Reshaping a minibinder's contact face on a Crp/Fnr family regulator

The surface covered by this binder was a mixed one: a greasy patch made by a helix and neighbouring strands, ringed by positively and negatively charged side chains. It belongs to a Crp/Fnr family transcriptional regulator from Enterobacterales, one of a family of proteins that bind DNA to control genes. The binder was a minibinder of 64 residues, with three helices. All structures and binding outcomes described here were computed; none was measured in a laboratory.

Target sequence: MFINDLSRKKRVAKNEYIYQSGTPVRALYALRRGIAKVYDAQNTLQGVVFPGQVVGVDELFASHYQYSVQAATEVEVCELQNRHFYQISQITQDFTNLIIHILSRSAKEKQQLISVLVKPDGLQKVSDFIQLMANTRKEYGFDHHDFELPLNKKELAQLLGISQSTLARALDTLVEQQIIAVNKKEITLL

Starting binder sequence: DRLIRLLFRVVLRLKESKKGSNNYYEYLFAAIFGLIEVLEENPDRSDEDIIEESVEYAEEFYEN

Co-folded model of the target and the binder:
């Protein structure tokens, strides 16, 4: 269990955890800046978290987190601790509606990722994944034409269920077709 | 009790200033967090200043 720093902002350094699988559930976290990765208890990458998105809402009624959320860059988070939920819910229905809204968006985001993962074609998987990430950024009001994807090729290939060589060929094809440009870990939609 | 009054005022401020924004609930989440943090860090600050900082915190979140 991490004791929140009593400073004004909650910063998590690259490679440190917002929360870890197996620790007691104590809070929800909204990602304000940076990018995070979600891992299951076997350290299998499950997804990527962009600014505007909330993590931990799927764990609200669990005693212990089932997933880990690790900073892929330095991140800044807003933390809302469980001990405040009852008090806030007593004074505004907007808080309850907030939680329902966040749950609904989280479920939709997971469904969108599933739609990518079930595609049989590696090129289509990679193309659709990049477009999903751009669309997610657009929905939260961020630049969707240029963005960082701080995943190594091994992790991305594992997430998509394809070989690293298939991933590399797919990316080369998308660059050749002038659909994207890639500079290190930055992706530009063309 | 103070938290309750402040939270009510923050919610009212956001309802008045927004226009059915797609981000209203994310904005509200950030403002609630800002309120709790500002109040815990600055219990002697005036109610109005805490409300303003809480709304500003949410606005910074929304605008990056």
């Amino acid at each position: 269990m991490f004791i929140n720093d009593l400073s004004r902002k909650k910063r998590v350094a690259k490679n440190e955890y917002i929360y870890q699988s197996g620790t007691p559930v104590r809070a929800l976290y909204a990602l304000r800046r940076g990018i995070a990765k979600v891992y299951d208890a076997q350290n299998t990458l499950q997804g990527v978290v962009f600014p505007g998105q909330v993590v931990g809402v799927d764990e609200l009624f669990a005693s212990h987190y089932q997933y880990s959320v690790q900073a892929a860059t330095e991140v800044e988070v807003c933390e809302l601790q469980n001990r405040h939920f009852y008090q806030i819910s007593q004074i505004t229905q907007d808080f309850t509606n907030l939680i329902i809204h966040i749950l609904s968006r989280s479920a939709k985001e997971k469904q969108q990722l599933i739609s990518v993962l079930v595609k049989p074609d590696g090129l289509q998987k990679v193309s659709d994944f990049i477009q999903l990430m751009a669309n997610t950024r657009k929905e939260y009001g961020f630049d969707h034409h240029d963005f960082e994807l701080p995943l190594n090729k091994k992790e991305l290939a594992q997430l998509l269920g394809i070989s690293q060589s298939t991933l590399a060929r797919a990316l080369d094809t998308l660059v050749e077709q002038q659909i994207i440009a890639v500079n290190k870990k930055e992706i530009t939609l063309l | 009790d103070r938290l309750i009054r402040l939270l009510f005022r923050v919610v009212l401020r956001l309802k008045e200033s927004k226009k059915g924004s797609n981000n209203y609930y994310e904005y509200l989440f950030a403002a609630i967090f800002g309120l709790i943090e500002v109040l815990e860090e600055n219990p002697d600050r005036s109610d109005e200043d805490i409300i303003e900082e809480s709304v500003e915190y949410a606005e910074e979140f929304y605008e990056n």

In the starting model, the binder's F29 sat deepest in the greasy patch, against the target's L28, A30, L80 and L98. Binder residues I4 and L7 lay on the target's I91, while binder K15 paired with the target's D94 and binder E40 with its R83. Each mutant below was built on the incumbent, the best design so far.

The first mutant carried N64L, at the binder's C-terminal end. N64 had used its backbone to hydrogen-bond to the target's R33. The mutant scored level with the incumbent, which stayed in place. L64 rested its side chain on R33 instead, so one modest contact had probably replaced another.

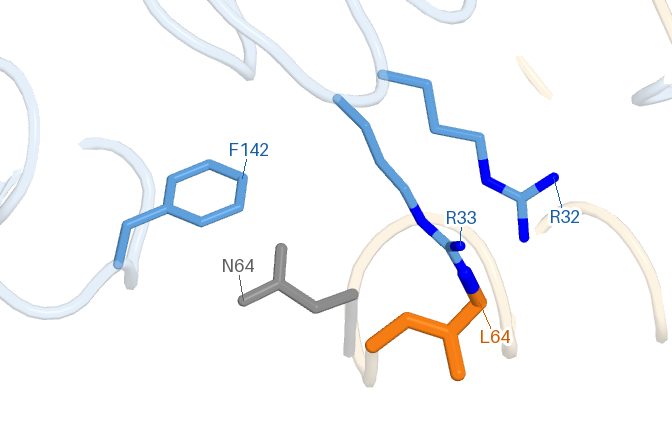
N64L near the target's R32, R33 and F142, with the old side chain in gray, the new one in orange and the target's residues in blue. Only one of the repeated predictions is pictured each time, with dashes for its possible hydrogen bonds; the discussion ignores those that don't recur across predictions.

Next came L3F, on the binder's first helix, where L3 had no steady contact with the target. Predicted affinity was essentially unchanged, and the incumbent stayed. F3 only grazed the target's I88, although the binder shifted slightly and its F33 gained contact with the target's L80. The larger ring seemingly found little to press against.

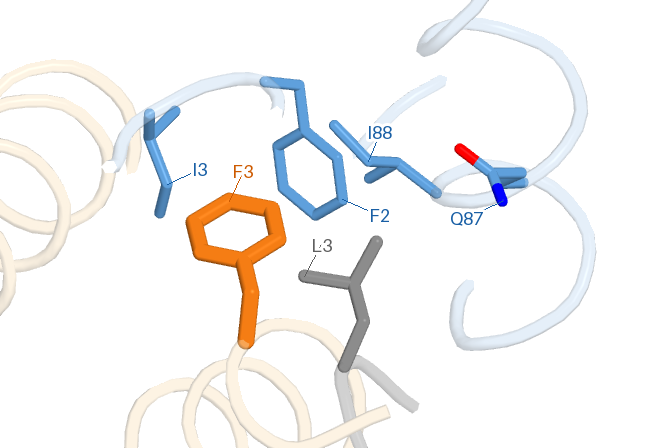
L3F beside the target's Q87 and I88.

Three swaps on the second helix came together: E26Q, F29V and E41L. E26 had bonded to the target's H101 and R105 and lain against Y140, F29 had filled the greasy patch, and E41 had grazed the target's L6. This mutant underperformed the incumbent in silico and was dropped. The model gave no reliable placement for it. Valine's smaller side chain may have filled the patch poorly, but the three swaps cannot be separated.

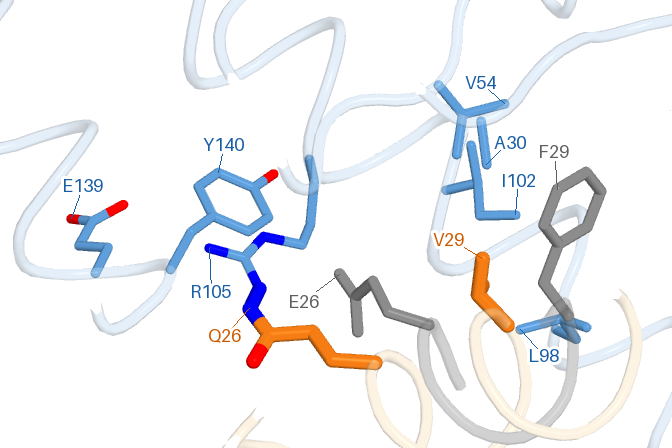
E26Q and F29V among the target's A30, V54, L98, I102, R105 and Y140.

E37K reversed a charge on the second helix, where E37 had brushed the target's K9. The mutant was a poorer predicted binder, so the incumbent stayed. Its pose was too uncertain to read contacts from, but a positive side chain near K9 would be expected to meet repulsion.

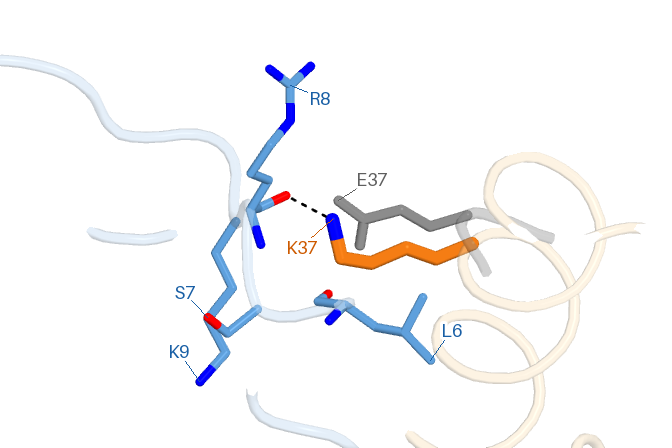
E37K near the target's L6, S7, R8 and K9.

E37D changed the same residue while keeping its negative charge, on a shorter side chain. It was predicted to bind about as well as the incumbent, which was kept. D37 now lay against the target's L6. Together with E37K, this suggests that charge mattered more than length here.

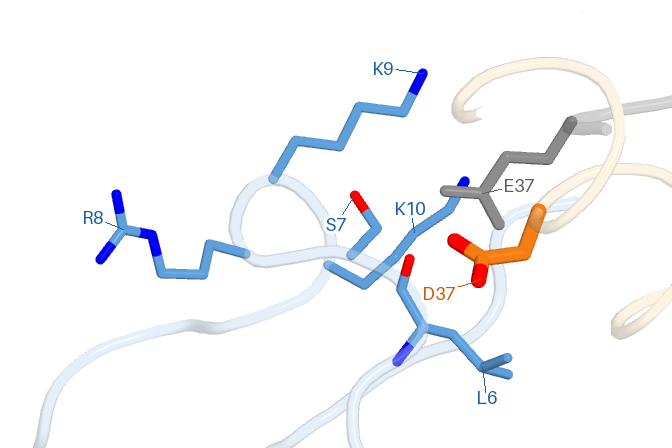
E37D near the target's L6, K9 and K10.

E26S tested the second helix's E26 alone, removing its hydrogen bond to the target's H101, its salt bridge with R105 and its contact with Y140. The mutant came out even with the incumbent, which remained. S26 did little more than graze the target's G52, while the binder's E37 gained contact with L6. The contacts do not fully explain why losing a salt bridge cost so little in the prediction.

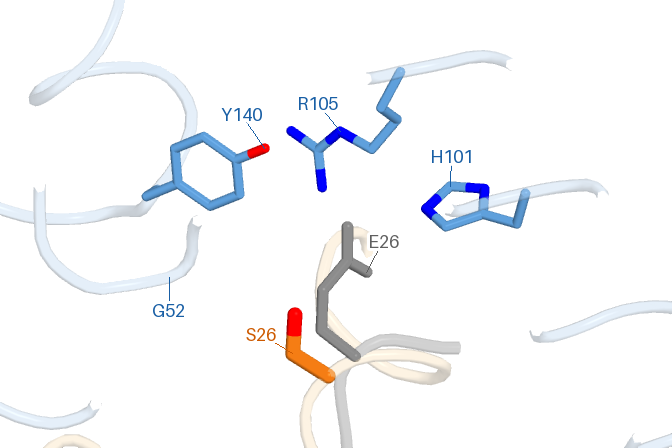
E26S beside the target's G52, H101, R105 and Y140.

Y25N replaced an aromatic residue one position earlier on the helix. Y25 had lain across the target's N97, L98 and H101. The mutant scored below the incumbent and was not carried forward. No trustworthy pose emerged, but asparagine is smaller and lacks the ring, so it probably could not cover the same surface.

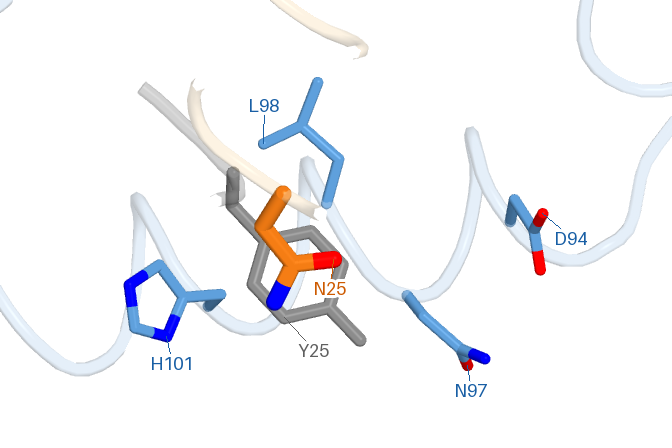
Y25N over the target's N97, L98 and H101.

G34A added a single methyl group midway along the second helix, where G34 had no steady contact. The mutant was predicted to improve binding and became the incumbent. A34 itself only skimmed the target's F2 and L6, but binder residues F33 and E37 now packed against L6, and V38 against F2. A little extra nonpolar surface facing F2 and L6 may have helped.

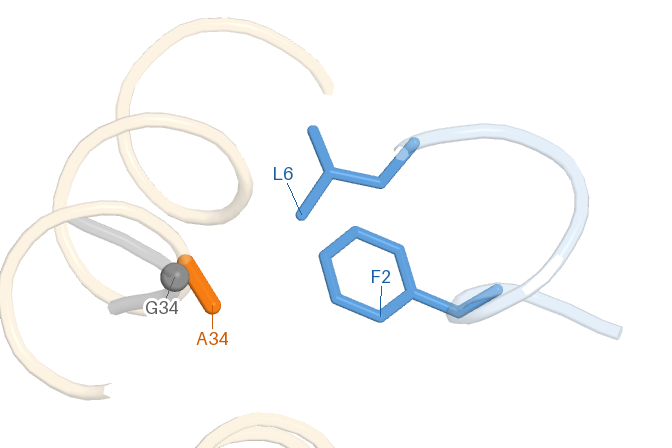
G34A facing the target's F2 and L6.

Two swaps followed on this new incumbent: N23S, in the loop before the second helix, and F33W. N23 had grazed the target's R105, E139, Y140 and G141; F33 had packed against L6, K10, C78 and E79. Predicted affinity fell, and the pair was discarded. W33 kept all four contacts and its side chain added a hydrogen bond to the backbone of E79, but S23 touched nothing steadily. The binder's E37 also lost its salt bridge with K10, and Y57 its backbone bond to R32. The bulkier tryptophan may have disturbed its neighbours, though N23S could have contributed.

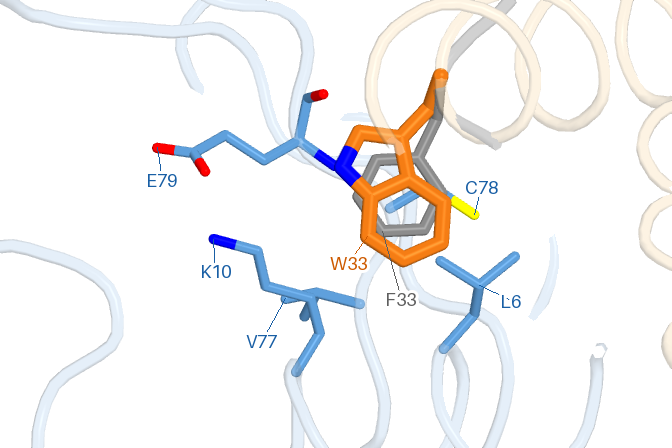
F33W among the target's L6, K10, C78 and E79.

F33H put a smaller, more polar ring at the same position, in place of the phenylalanine that packed on L6, K10, C78 and E79. This mutant outperformed the incumbent in silico and replaced it. H33 gave up L6 but kept the other three, and its side chain hydrogen-bonded to the backbone of E79. The binder's F29 also reached the target's Y29 and E79, while V38, E40 and Y57 each lost a contact. Histidine probably suited the site by combining a flat ring with polarity at modest size; W33 had made the same bond, so the bond alone is not the answer.

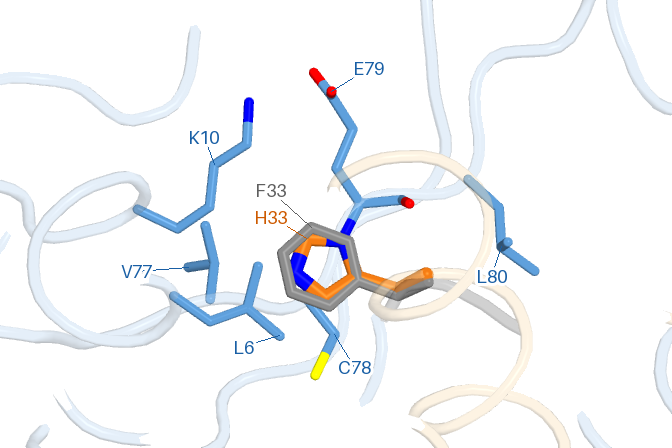
F33H beside the target's K10, C78 and E79.

E53Y, on the third helix, exchanged a charged residue for an aromatic one where E53 had packed on the target's F2. The mutant ranked about equal to the incumbent, which stayed. Y53 packed on F2 as well, so the main contact was unchanged, and that may be why little moved.

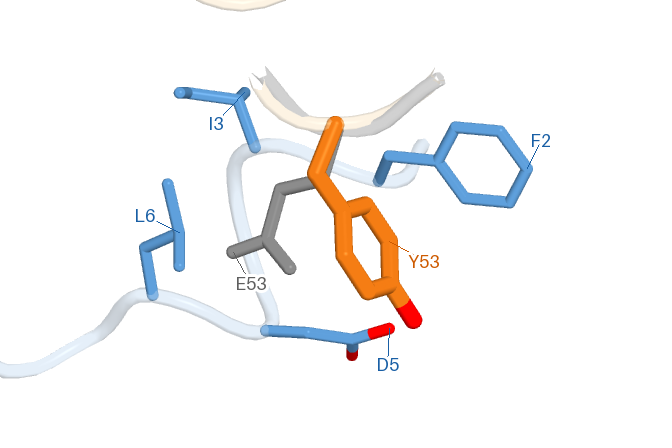
E53Y against the target's F2.

E40G and E41Q, at the end of the second helix, removed two negative charges. E40 had formed a salt bridge with the target's R83, and E41 one with K9. No clear change in predicted affinity followed, so the incumbent held. G40 touched nothing steadily; the side chain of Q41 hydrogen-bonded to the backbone of S7. Binder residues H33, V38 and Y57 gained contacts with R8, which may have offset the lost bridges.

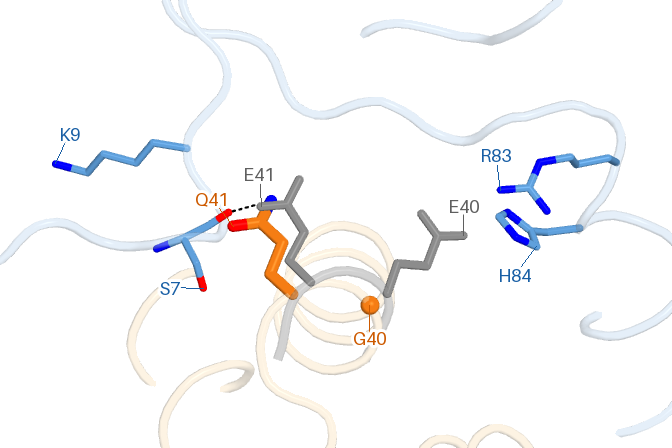
E40G and E41Q near the target's S7, K9, R83 and H84.

K15F, R45L and F61Q were spread over the first helix, a loop and the third helix. K15 had paired with the target's D94, R45 had packed on F2, and F61 had lain on R32 and G52. The mutant was a far poorer predicted binder and was rejected. Its pose was unreliable. Phenylalanine cannot replace lysine's charge opposite D94, a likely part of the loss, but the share of each swap is unknown.

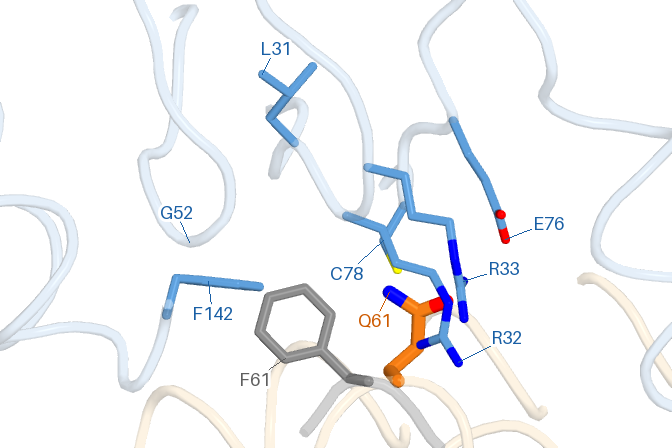
F61Q laid onto the earlier design's pose, near the target's R32, G52 and F142.

L7Q, K15R and E26R were the next set. L7 had packed on the target's I88 and I91, K15 had paired with D94, and E26 had bonded to H101 and R105 while touching Y140. Predicted affinity dropped sharply, and the incumbent was retained. R15 kept the D94 salt bridge and added a hydrogen bond to T92, but Q7 held only I88, and R26 only Y140. The binder's Y57 also lost its bonds to R32 and E76. A positive charge at 26, close to R105, is one plausible cause, though the swaps were not tested apart.

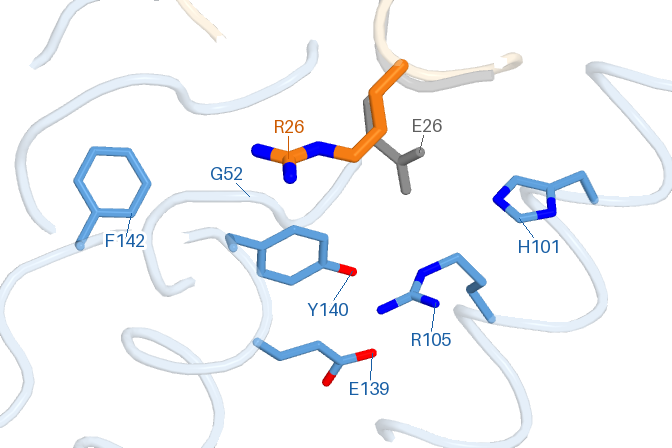
E26R near the target's H101, R105 and Y140.

L3S and H33R came as a pair. L3 had merely grazed the target's Q87, while H33 had packed on K10, C78 and E79 and bonded to the backbone of E79. The mutant scored far below the incumbent, which stayed. No dependable pose was found. Arginine's positive charge near K10 may have been unwelcome, but L3S was present too.

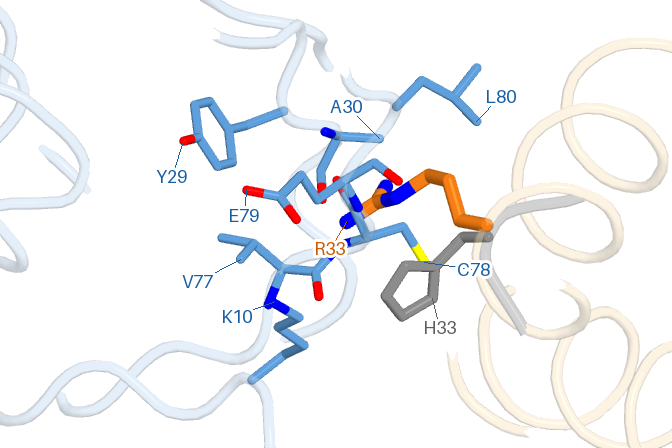
H33R laid onto the earlier design's pose, beside the target's K10, C78 and E79.

N22K and N23F altered the loop before the second helix. N22 had no steady contact, and N23 barely met the target's E139. The mutant was a better predicted binder and became the incumbent. The side chain of K22 hydrogen-bonded to the backbone of E139, and F23 packed on Y140. An aromatic ring against another aromatic ring is a sensible source of the gain, but the two swaps were not separated.

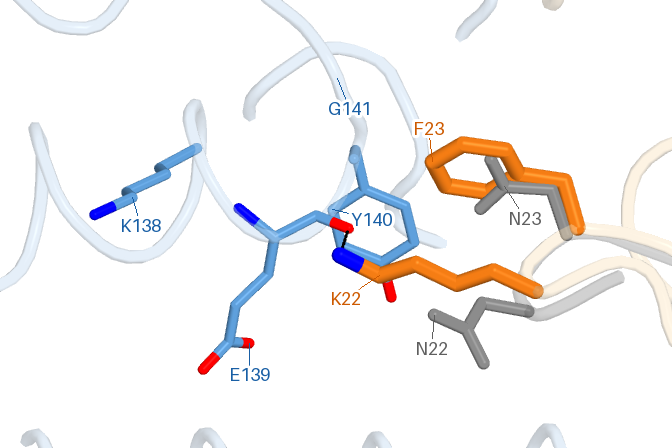
N22K and N23F beside the target's E139 and Y140.

I4A, I36L and Y57F were made together. I4 had packed on the target's I91 and I36 on H84; Y57 had touched L6, R32 and C78, bonded to R32 through its backbone, and hydrogen-bonded to E76. Predicted affinity rose, and the mutant took over as the incumbent. A4 and L36 kept their contacts. F57 lost the bond to E76 but kept the backbone bond and packed on R8, K9, R32 and C78. The broader packing of F57 may have outweighed the lost bond, though credit cannot be assigned to any one swap.

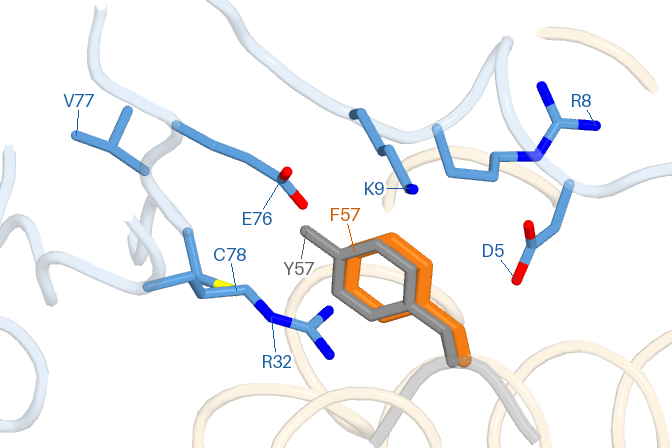
Y57F across the target's R8, K9, R32 and C78.

That last mutant was the overall best, predicted to bind far better than the starting design. It carried I4A, N22K, N23F, F33H, G34A, I36L and Y57F.

Final binder sequence: DRLARLLFRVVLRLKESKKGSKFYYEYLFAAIHALLEVLEENPDRSDEDIIEESVEFAEEFYEN

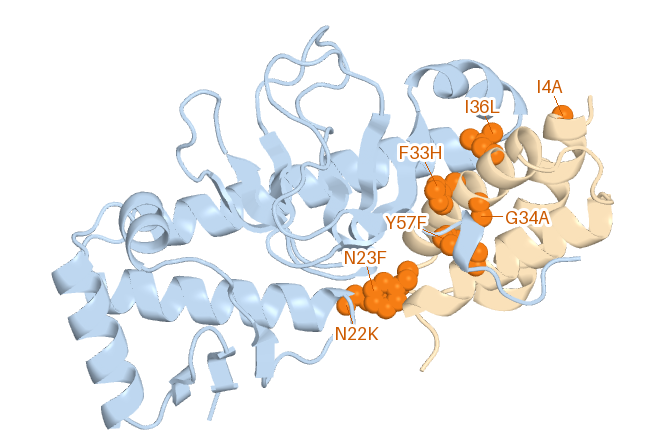
The whole final complex, with the target in pale blue, the binder in pale orange and the side chains that differ from the start as orange spheres.

What did this target want, according to the predictions? At its greasy centre, they favor a large nonpolar side chain at binder position 29, which met the target's L28, A30, L80, L98 and I102, and an aromatic one at 25, over N97, L98 and H101. Leucine at 7 suits I88 and I91. The cases against valine at 29 and glutamine at 7 rest on combined swaps, so they are weaker than the case against asparagine at 25.

Around that centre, charge should complement the target. Position 37 favors a negative side chain near K9 and K10, and lysine there is best avoided. Position 15 favors a positive one facing D94. Position 26 tolerated serine, so its salt bridge seems dispensable, but arginine near R105 looks risky.

At position 33, a compact ring with some polarity did best; tryptophan and arginine appeared only in losing pairs. Alanine is preferred to glycine at 34. Lysine at 22 with phenylalanine at 23 is a promising pair for E139 and Y140, and phenylalanine at 57 is compatible with strong predicted binding. Positions 53 and 64 looked forgiving, as did 3 when changed to phenylalanine, so the predictions give little reason to spend effort there.